User: The site in question on TolA, a cell envelope integrity protein from Salmonella enterica, mixes charged, polar and hydrophobic side chains across helix and loops. How does a nanobody cover the greasy parts without leaving buried polar groups short of partners?

Target sequence: MMMAGLKIFRLMPFFLFLLAGSSSAAGDEANETDIINYTKVLKITIKNTGGSVFNAYKGKSCVLKMHIARDGSLLGFSTESGTPDLCNKLSDVMHNIKKLPAPPSDAIYDKFRDTHLSFTP

Starting nanobody: QVQLQESGGGLVQAGGSLRLSCAASGFTVSSDLMGWYRQAPGKEREFVAWIFPSGSTVYADSVKGRFTISRDNAKNTVYLQMNSLKPEDTAVYYCARLDTRSSGAPMYWGQGTQVTVSS

This is the structural model for those sequences.
């Protein structure tokens, strides 16, 4: 009978449902951790692709704008600001990248499909 | 101290399977980004797979559908199940840890295990 369900969903059940559905374990840990980790996956992939090219640019930075498909295909990029020599080298490296590691979920894809990355070798 | 010890490499015929293991000590594998890289002779080390703390996984295109990364938190061990192996999979396979909680997010490597796939 719906009355049993109504007893469960009074104000206290409503809080329990919200806690269960949006509990801190699921919301804070999974999404925030995956965002941080995927950012680092992107940075390490670019750094490894460039290899020794970036050795001269320690301590410098370049802001990279990227468009990434759900499967990780690099659809486009541009360097927006930073140390000019580093940004030029970064652009050369990015032209050699067809695919990056794919976003691990649709939620991460939505976050990173059009993204800015502060690249500091 | 942090240590990563790979095992399970060897010689296998094309089409065969191997399961690599990475036993970790000095940290908890479920807390960090864990993965596998490989390096073939004369080539640069290349990405194979990541497993995120959340359990989400990411694969290189060349191994999707053939390789599976997993972990056993009770054993503090990460695995790479490699099926339908090809000669092009011949490489030294390295366990990798990206310490996402420490400043600078340092990368740690195991010693590597040789995988050789014969035709």

Reply: We can compare variants, each made from the running best and judged against it. Every structure here is a model and every binding outcome a prediction, with nothing measured. Numbering is sequential along each chain and follows no antibody scheme.

User: What does S54D do in the binder's CDR2?

Reply: S54D comes out behind the starting design in the prediction. It replaces a small hydroxyl side chain with a negatively charged one. Neither the start nor this variant is placed reliably on TolA, so contacts cannot explain the difference.

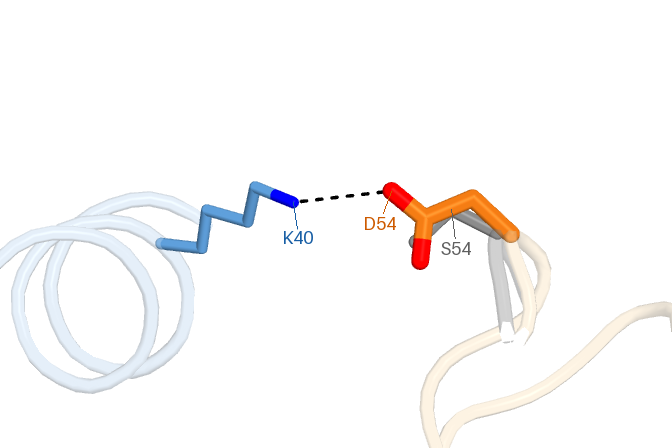
S54D near target K40, with the old binder laid onto the new pose, the old side chain gray, the new one orange and target residues blue. Only one of the repeated predictions is pictured each time, with dashes for its possible hydrogen bonds; the text goes by what most predictions agree on, which may be fewer bonds.

User: And V58W, also in CDR2?

Reply: The predicted effect of V58W is negative. Tryptophan offers much more surface to bury than valine, but the nanobody still finds no well-defined position on the target.

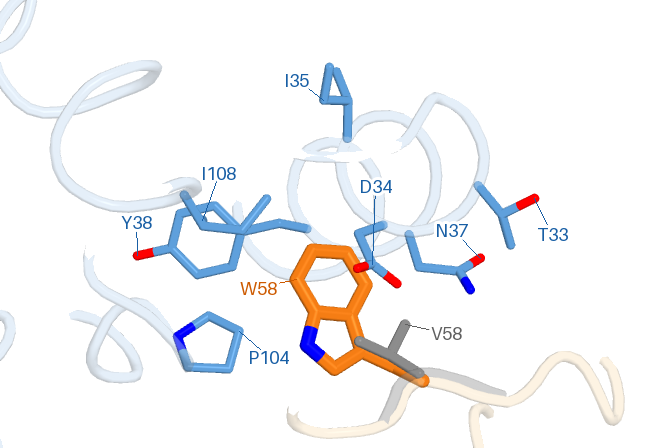
V58W with target residues including D34, Y38 and P104, the old binder overlaid on the new pose.

User: How about L33W in CDR1?

Reply: L33W comes out behind in the prediction. The position stays hydrophobic while gaining a broad, rigid ring, and the binding geometry remains too uncertain to say what that ring meets.

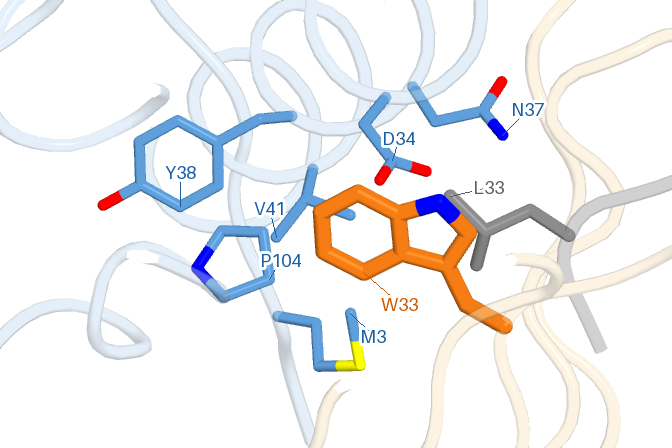
L33W with target residues including N37, Y38 and V41.

User: What happens with S54I?

Reply: For S54I, the predicted effect is negative. A branched hydrocarbon thus joins aspartate in faring worse than serine at this CDR2 position, again without a trustworthy complex to show why.

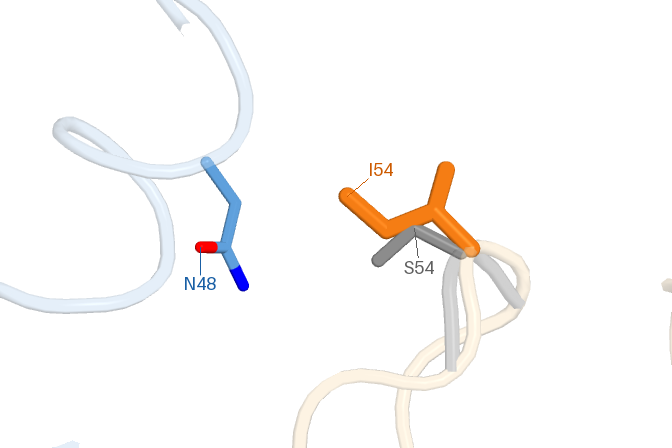
S54I and target N48, with the old binder laid onto the new pose.

User: What about T100R in CDR3?

Reply: In the prediction, T100R falls behind the start. Arginine brings reach and a positive charge in place of a short polar side chain, but the docking stays unresolved and no partner can be assigned to it.

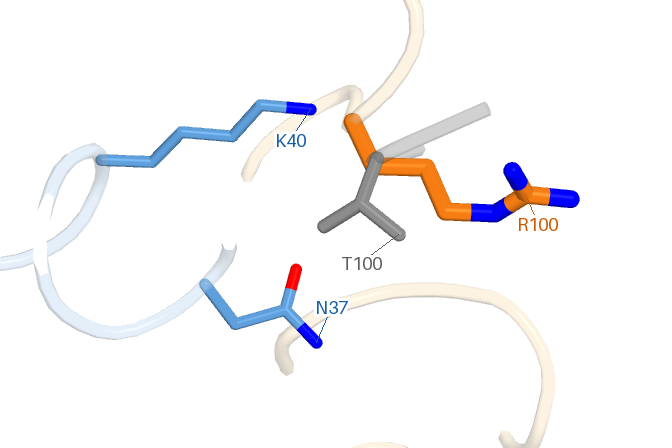
T100R with target N37 and K40.

User: How does F52Y fare in CDR2?

Reply: F52Y has a negative predicted effect. It keeps the aromatic ring and adds a hydroxyl, which is generally costly to bury without a partner. The model is too unsettled to tell whether that applies here.

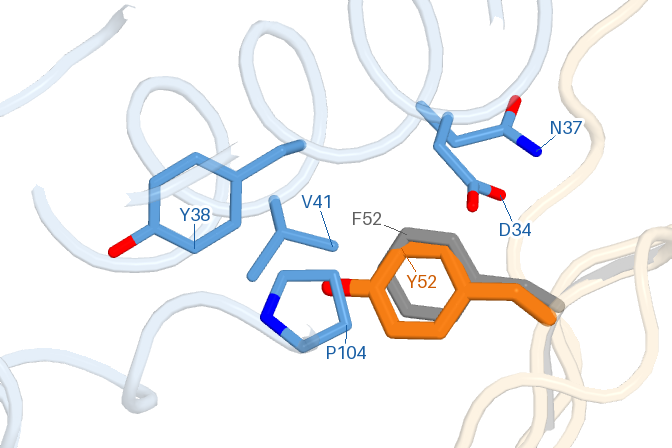
F52Y among target D34, N37, Y38, V41 and P104.

User: And L33Y in CDR1?

Reply: L33Y comes out behind in the prediction, so the start remains the running best. Neither aromatic replacement improves on leucine, which may reflect a preference for a smaller side chain, though there are no dependable contacts to support that.

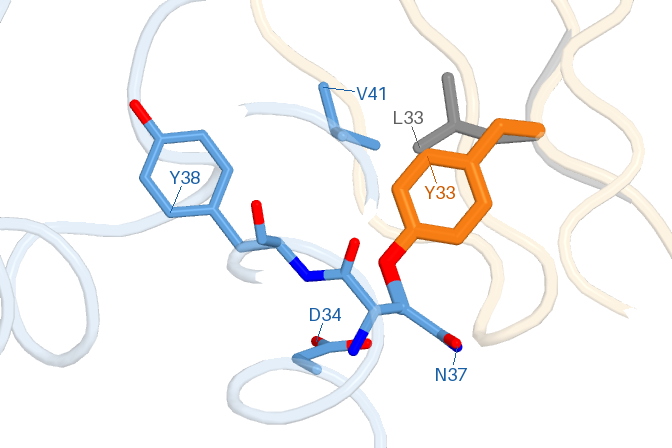
L33Y with target D34, N37, Y38 and V41, the old binder overlaid on the new pose.

User: What does G104D do in CDR3?

Reply: G104D comes out far ahead in the prediction and becomes the running best. The nanobody now takes a well-defined position, yet its D104 only grazes target T120. So slight a contact hardly explains so large a gain. One possibility is that replacing a flexible glycine restricts CDR3 to shapes that suit the site; the added charge could also contribute.

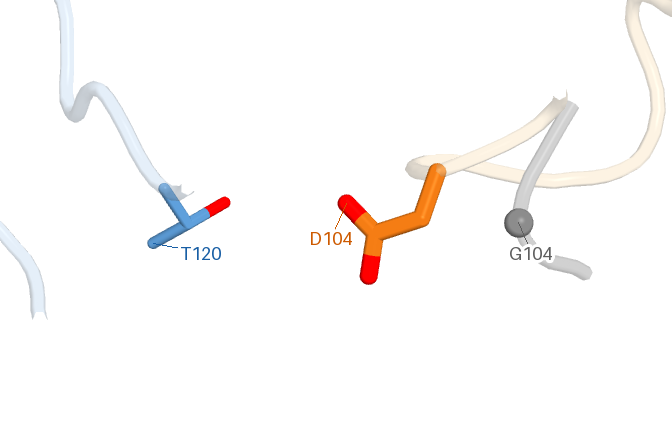
G104D beside target T120.

User: With D104 in place, what about T100V?

Reply: The predicted effect of T100V is negative. Binder T100 only brushes target N37 and K40, whereas valine, with a methyl in place of the hydroxyl, rests against N37 and makes a backbone hydrogen bond to K40. Elsewhere, however, binder L33 loses its packing against target V41. The local gain may come at the price of a more useful hydrophobic contact.

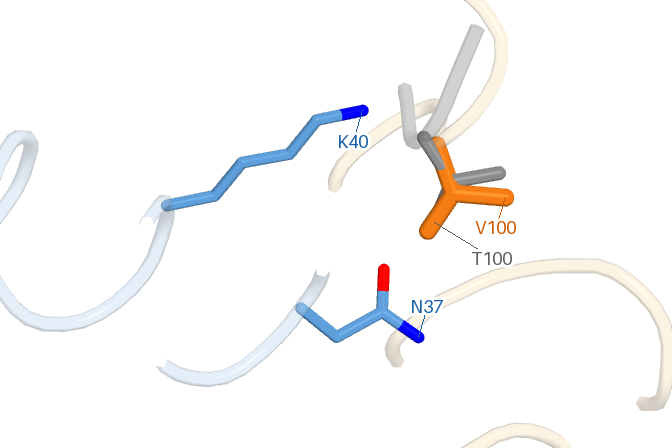
T100V with target N37 and K40.

User: How does F52W compare?

Reply: F52W lands far behind in the prediction. In the running best, binder F52 nestles among target D34, N37 and Y38 on the helix and P104 in a loop. With tryptophan, the nanobody no longer docks convincingly. The larger ring probably does not fit a space that phenylalanine already fills.

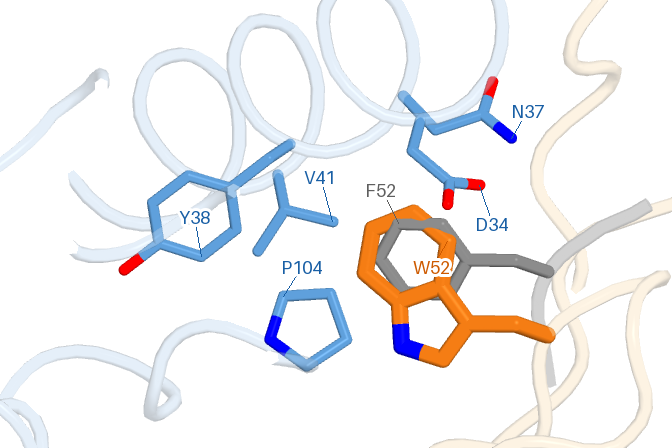
F52W among target D34, N37, Y38, V41 and P104.

User: What about D99N in CDR3?

Reply: D99N has a strongly negative predicted effect. Binder D99 makes only glancing contact with target K40, but with the neutral, similarly sized asparagine, the whole placement becomes uncertain. The charge may matter through longer-range attraction to that lysine or by supporting the shape of CDR3.

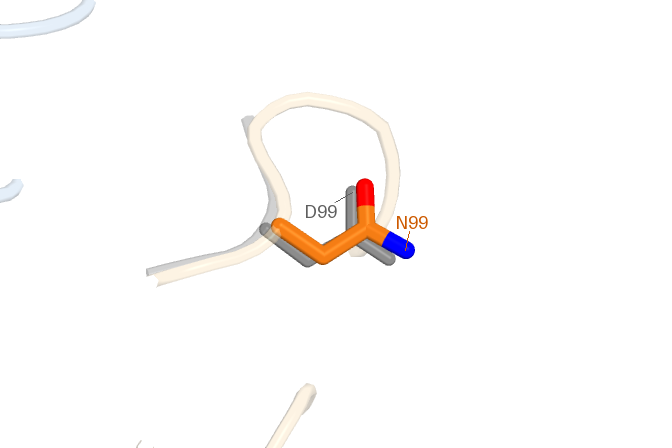
D99N, with no target residue close enough to be drawn.

User: And S103A in the same loop?

Reply: The prediction puts S103A far behind. Binder S103 just skims target K40, yet removing its hydroxyl leaves the complex without a reliable arrangement. That faint contact is a poor explanation, so the hydroxyl may instead help organize the loop.

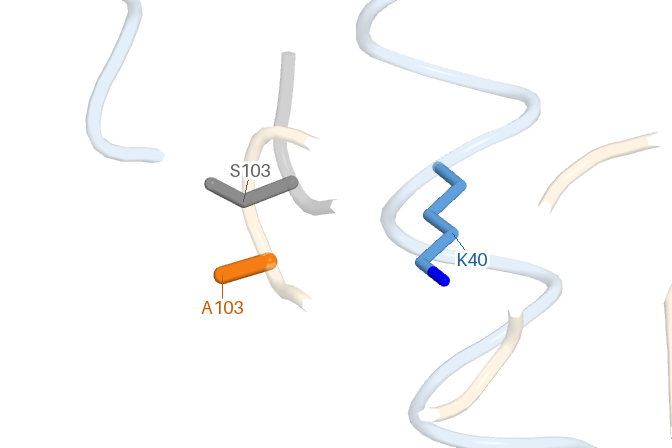
S103A near target K40.

User: What does S103F do there?

Reply: S103F also comes out far behind in the prediction. The light touch on target K40 goes, and the ring finds no lasting contact of its own. Since both a small and a large nonpolar replacement fare badly, serine's polarity seems more important than size alone.

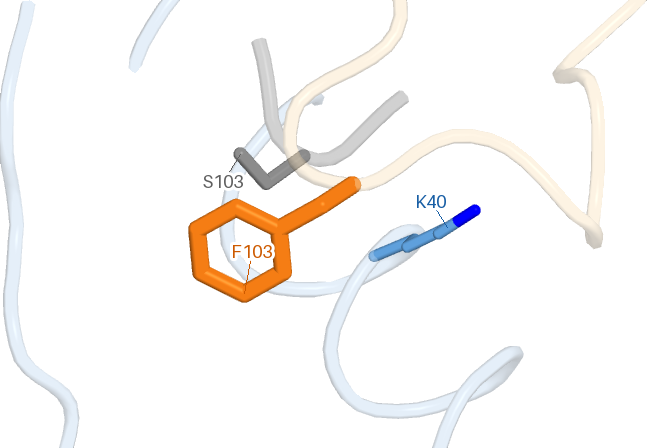
S103F near target K40.

User: How about A105G in CDR3?

Reply: The predicted effect of A105G is positive, and it joins G104D in the running best. Binder A105 lightly touches target I44, while glycine has no consistent target contact. The gain appears elsewhere, as binder F52 now packs against target V41. Removing a methyl and freeing the backbone may let the nanobody settle a little differently.

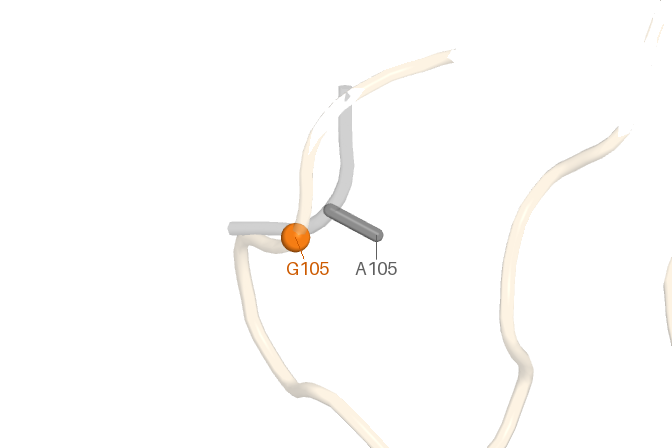
A105G, with no target residue near enough to show.

User: What happens with S56R in CDR2?

Reply: S56R comes out ahead in the prediction and is carried forward with G104D and A105G. Serine hydrogen-bonds to target D34; arginine forms a salt bridge with it and also lies against target P104 and S105. Binder F52 gives up its contact with target V41, but pairing the charge while covering the neighboring loop plausibly outweighs that loss.

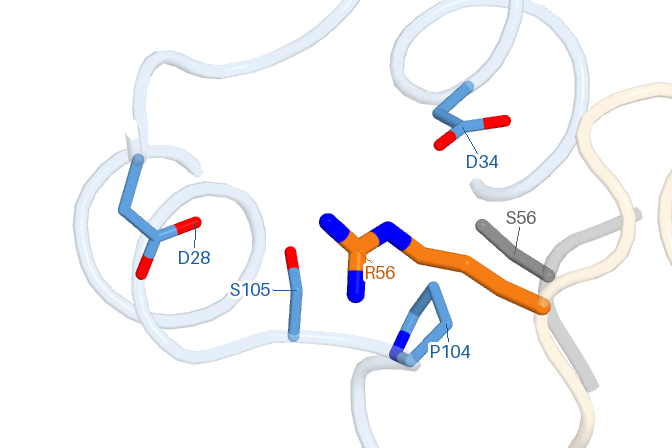
S56R with target D28, D34, P104 and S105.

User: And P106D in CDR3?

Reply: For P106D, the predicted effect is negative. Neither proline nor aspartate keeps a contact with the target here. Elsewhere, binder D104 loses the hydrogen bond it makes to target T120 in the running best. A close approach of like charges, binder D61 and target D71, also disappears, evidently without compensating. Proline's rigidity may help hold D104 in position.

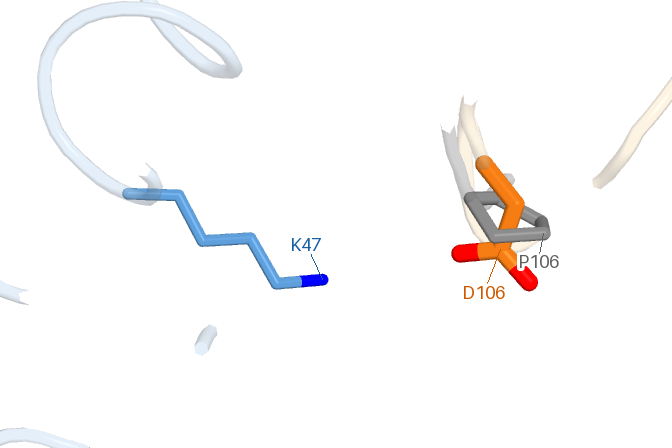
P106D with target K47.

User: What does R101K do in that loop?

Reply: R101K comes out about level in the prediction, so the running best keeps arginine. Binder R101 only grazes target K40, and lysine has no persistent partner. Both are positive, and a swap that preserves charge at a marginal contact appears to matter little.

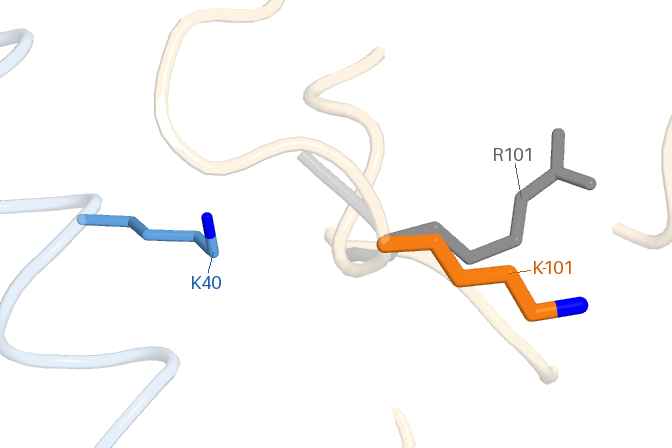
R101K near target K40.

User: How does S54Y fare in CDR2?

Reply: The predicted effect of S54Y is strongly negative. Binder S54 hydrogen-bonds to target D34, and with tyrosine the nanobody loses its defined placement. Tyrosine also has a hydroxyl, but carries it much farther from the backbone. A small, neutral hydrogen-bond donor seems to suit this spot, consistent with S54D and S54I, although those come from a background with uncertain docking.

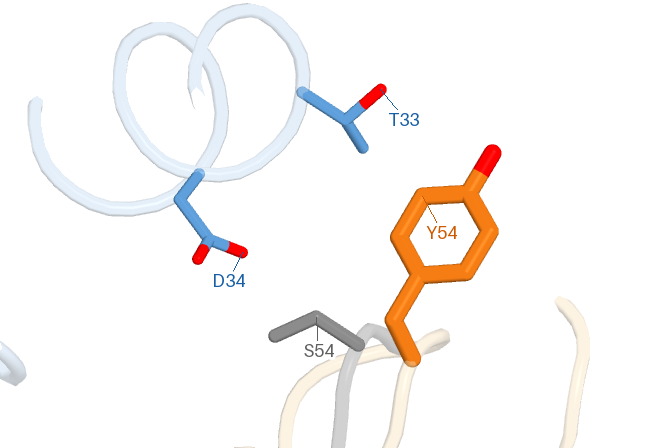
S54Y with target T33 and D34.

User: Which design is best overall?

Reply: The one carrying S56R, G104D and A105G comes out far ahead of the start in the prediction, with a confidently modeled interface.

Its sequence is: QVQLQESGGGLVQAGGSLRLSCAASGFTVSSDLMGWYRQAPGKEREFVAWIFPSGRTVYADSVKGRFTISRDNAKNTVYLQMNSLKPEDTAVYYCARLDTRSSDGPMYWGQGTQVTVSS

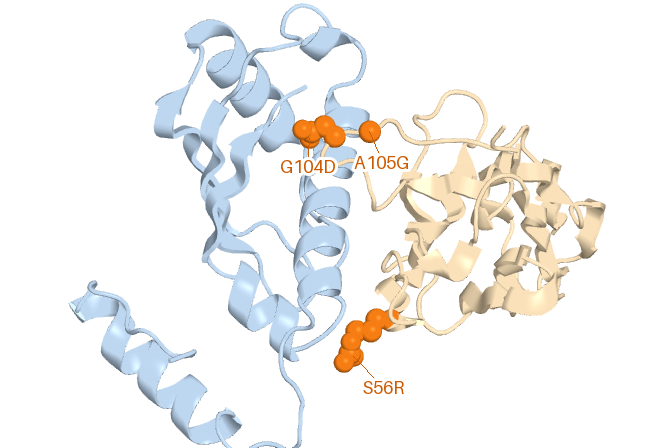
The whole final complex, with the target pale blue, the binder pale orange and the side chains changed by S56R, G104D and A105G as orange spheres.

User: What does this target want from a binder?

Reply: The predictions favor hydrophobic cover for the target helix. Binder L33 and W50 meet target V41, binder L98 and M107 meet target I44, and binder F52 spans the helix and target P104. Binder F47 and V58 extend that cover to the loop around target P101. Of these, F47, W50, L98 and M107 are never varied, so their importance is inferred from contacts alone.

Polar partners complete the modeled interface. Target D34 takes a hydrogen bond from binder S54 and a salt bridge from binder R56, while target K99 pairs with D61 in the binder's framework. In CDR3, T100 and S102 make backbone hydrogen bonds to target K40, and D104 hydrogen-bonds to target T120. The predictions also favor keeping binder D99, S103, G105 and P106, perhaps for the loop shape they support.

On the binder, they disfavor enlarging F52, replacing the small serine at 54, neutralizing D99 and making position 103 nonpolar. A residue that scarcely touches TolA can still be costly to change.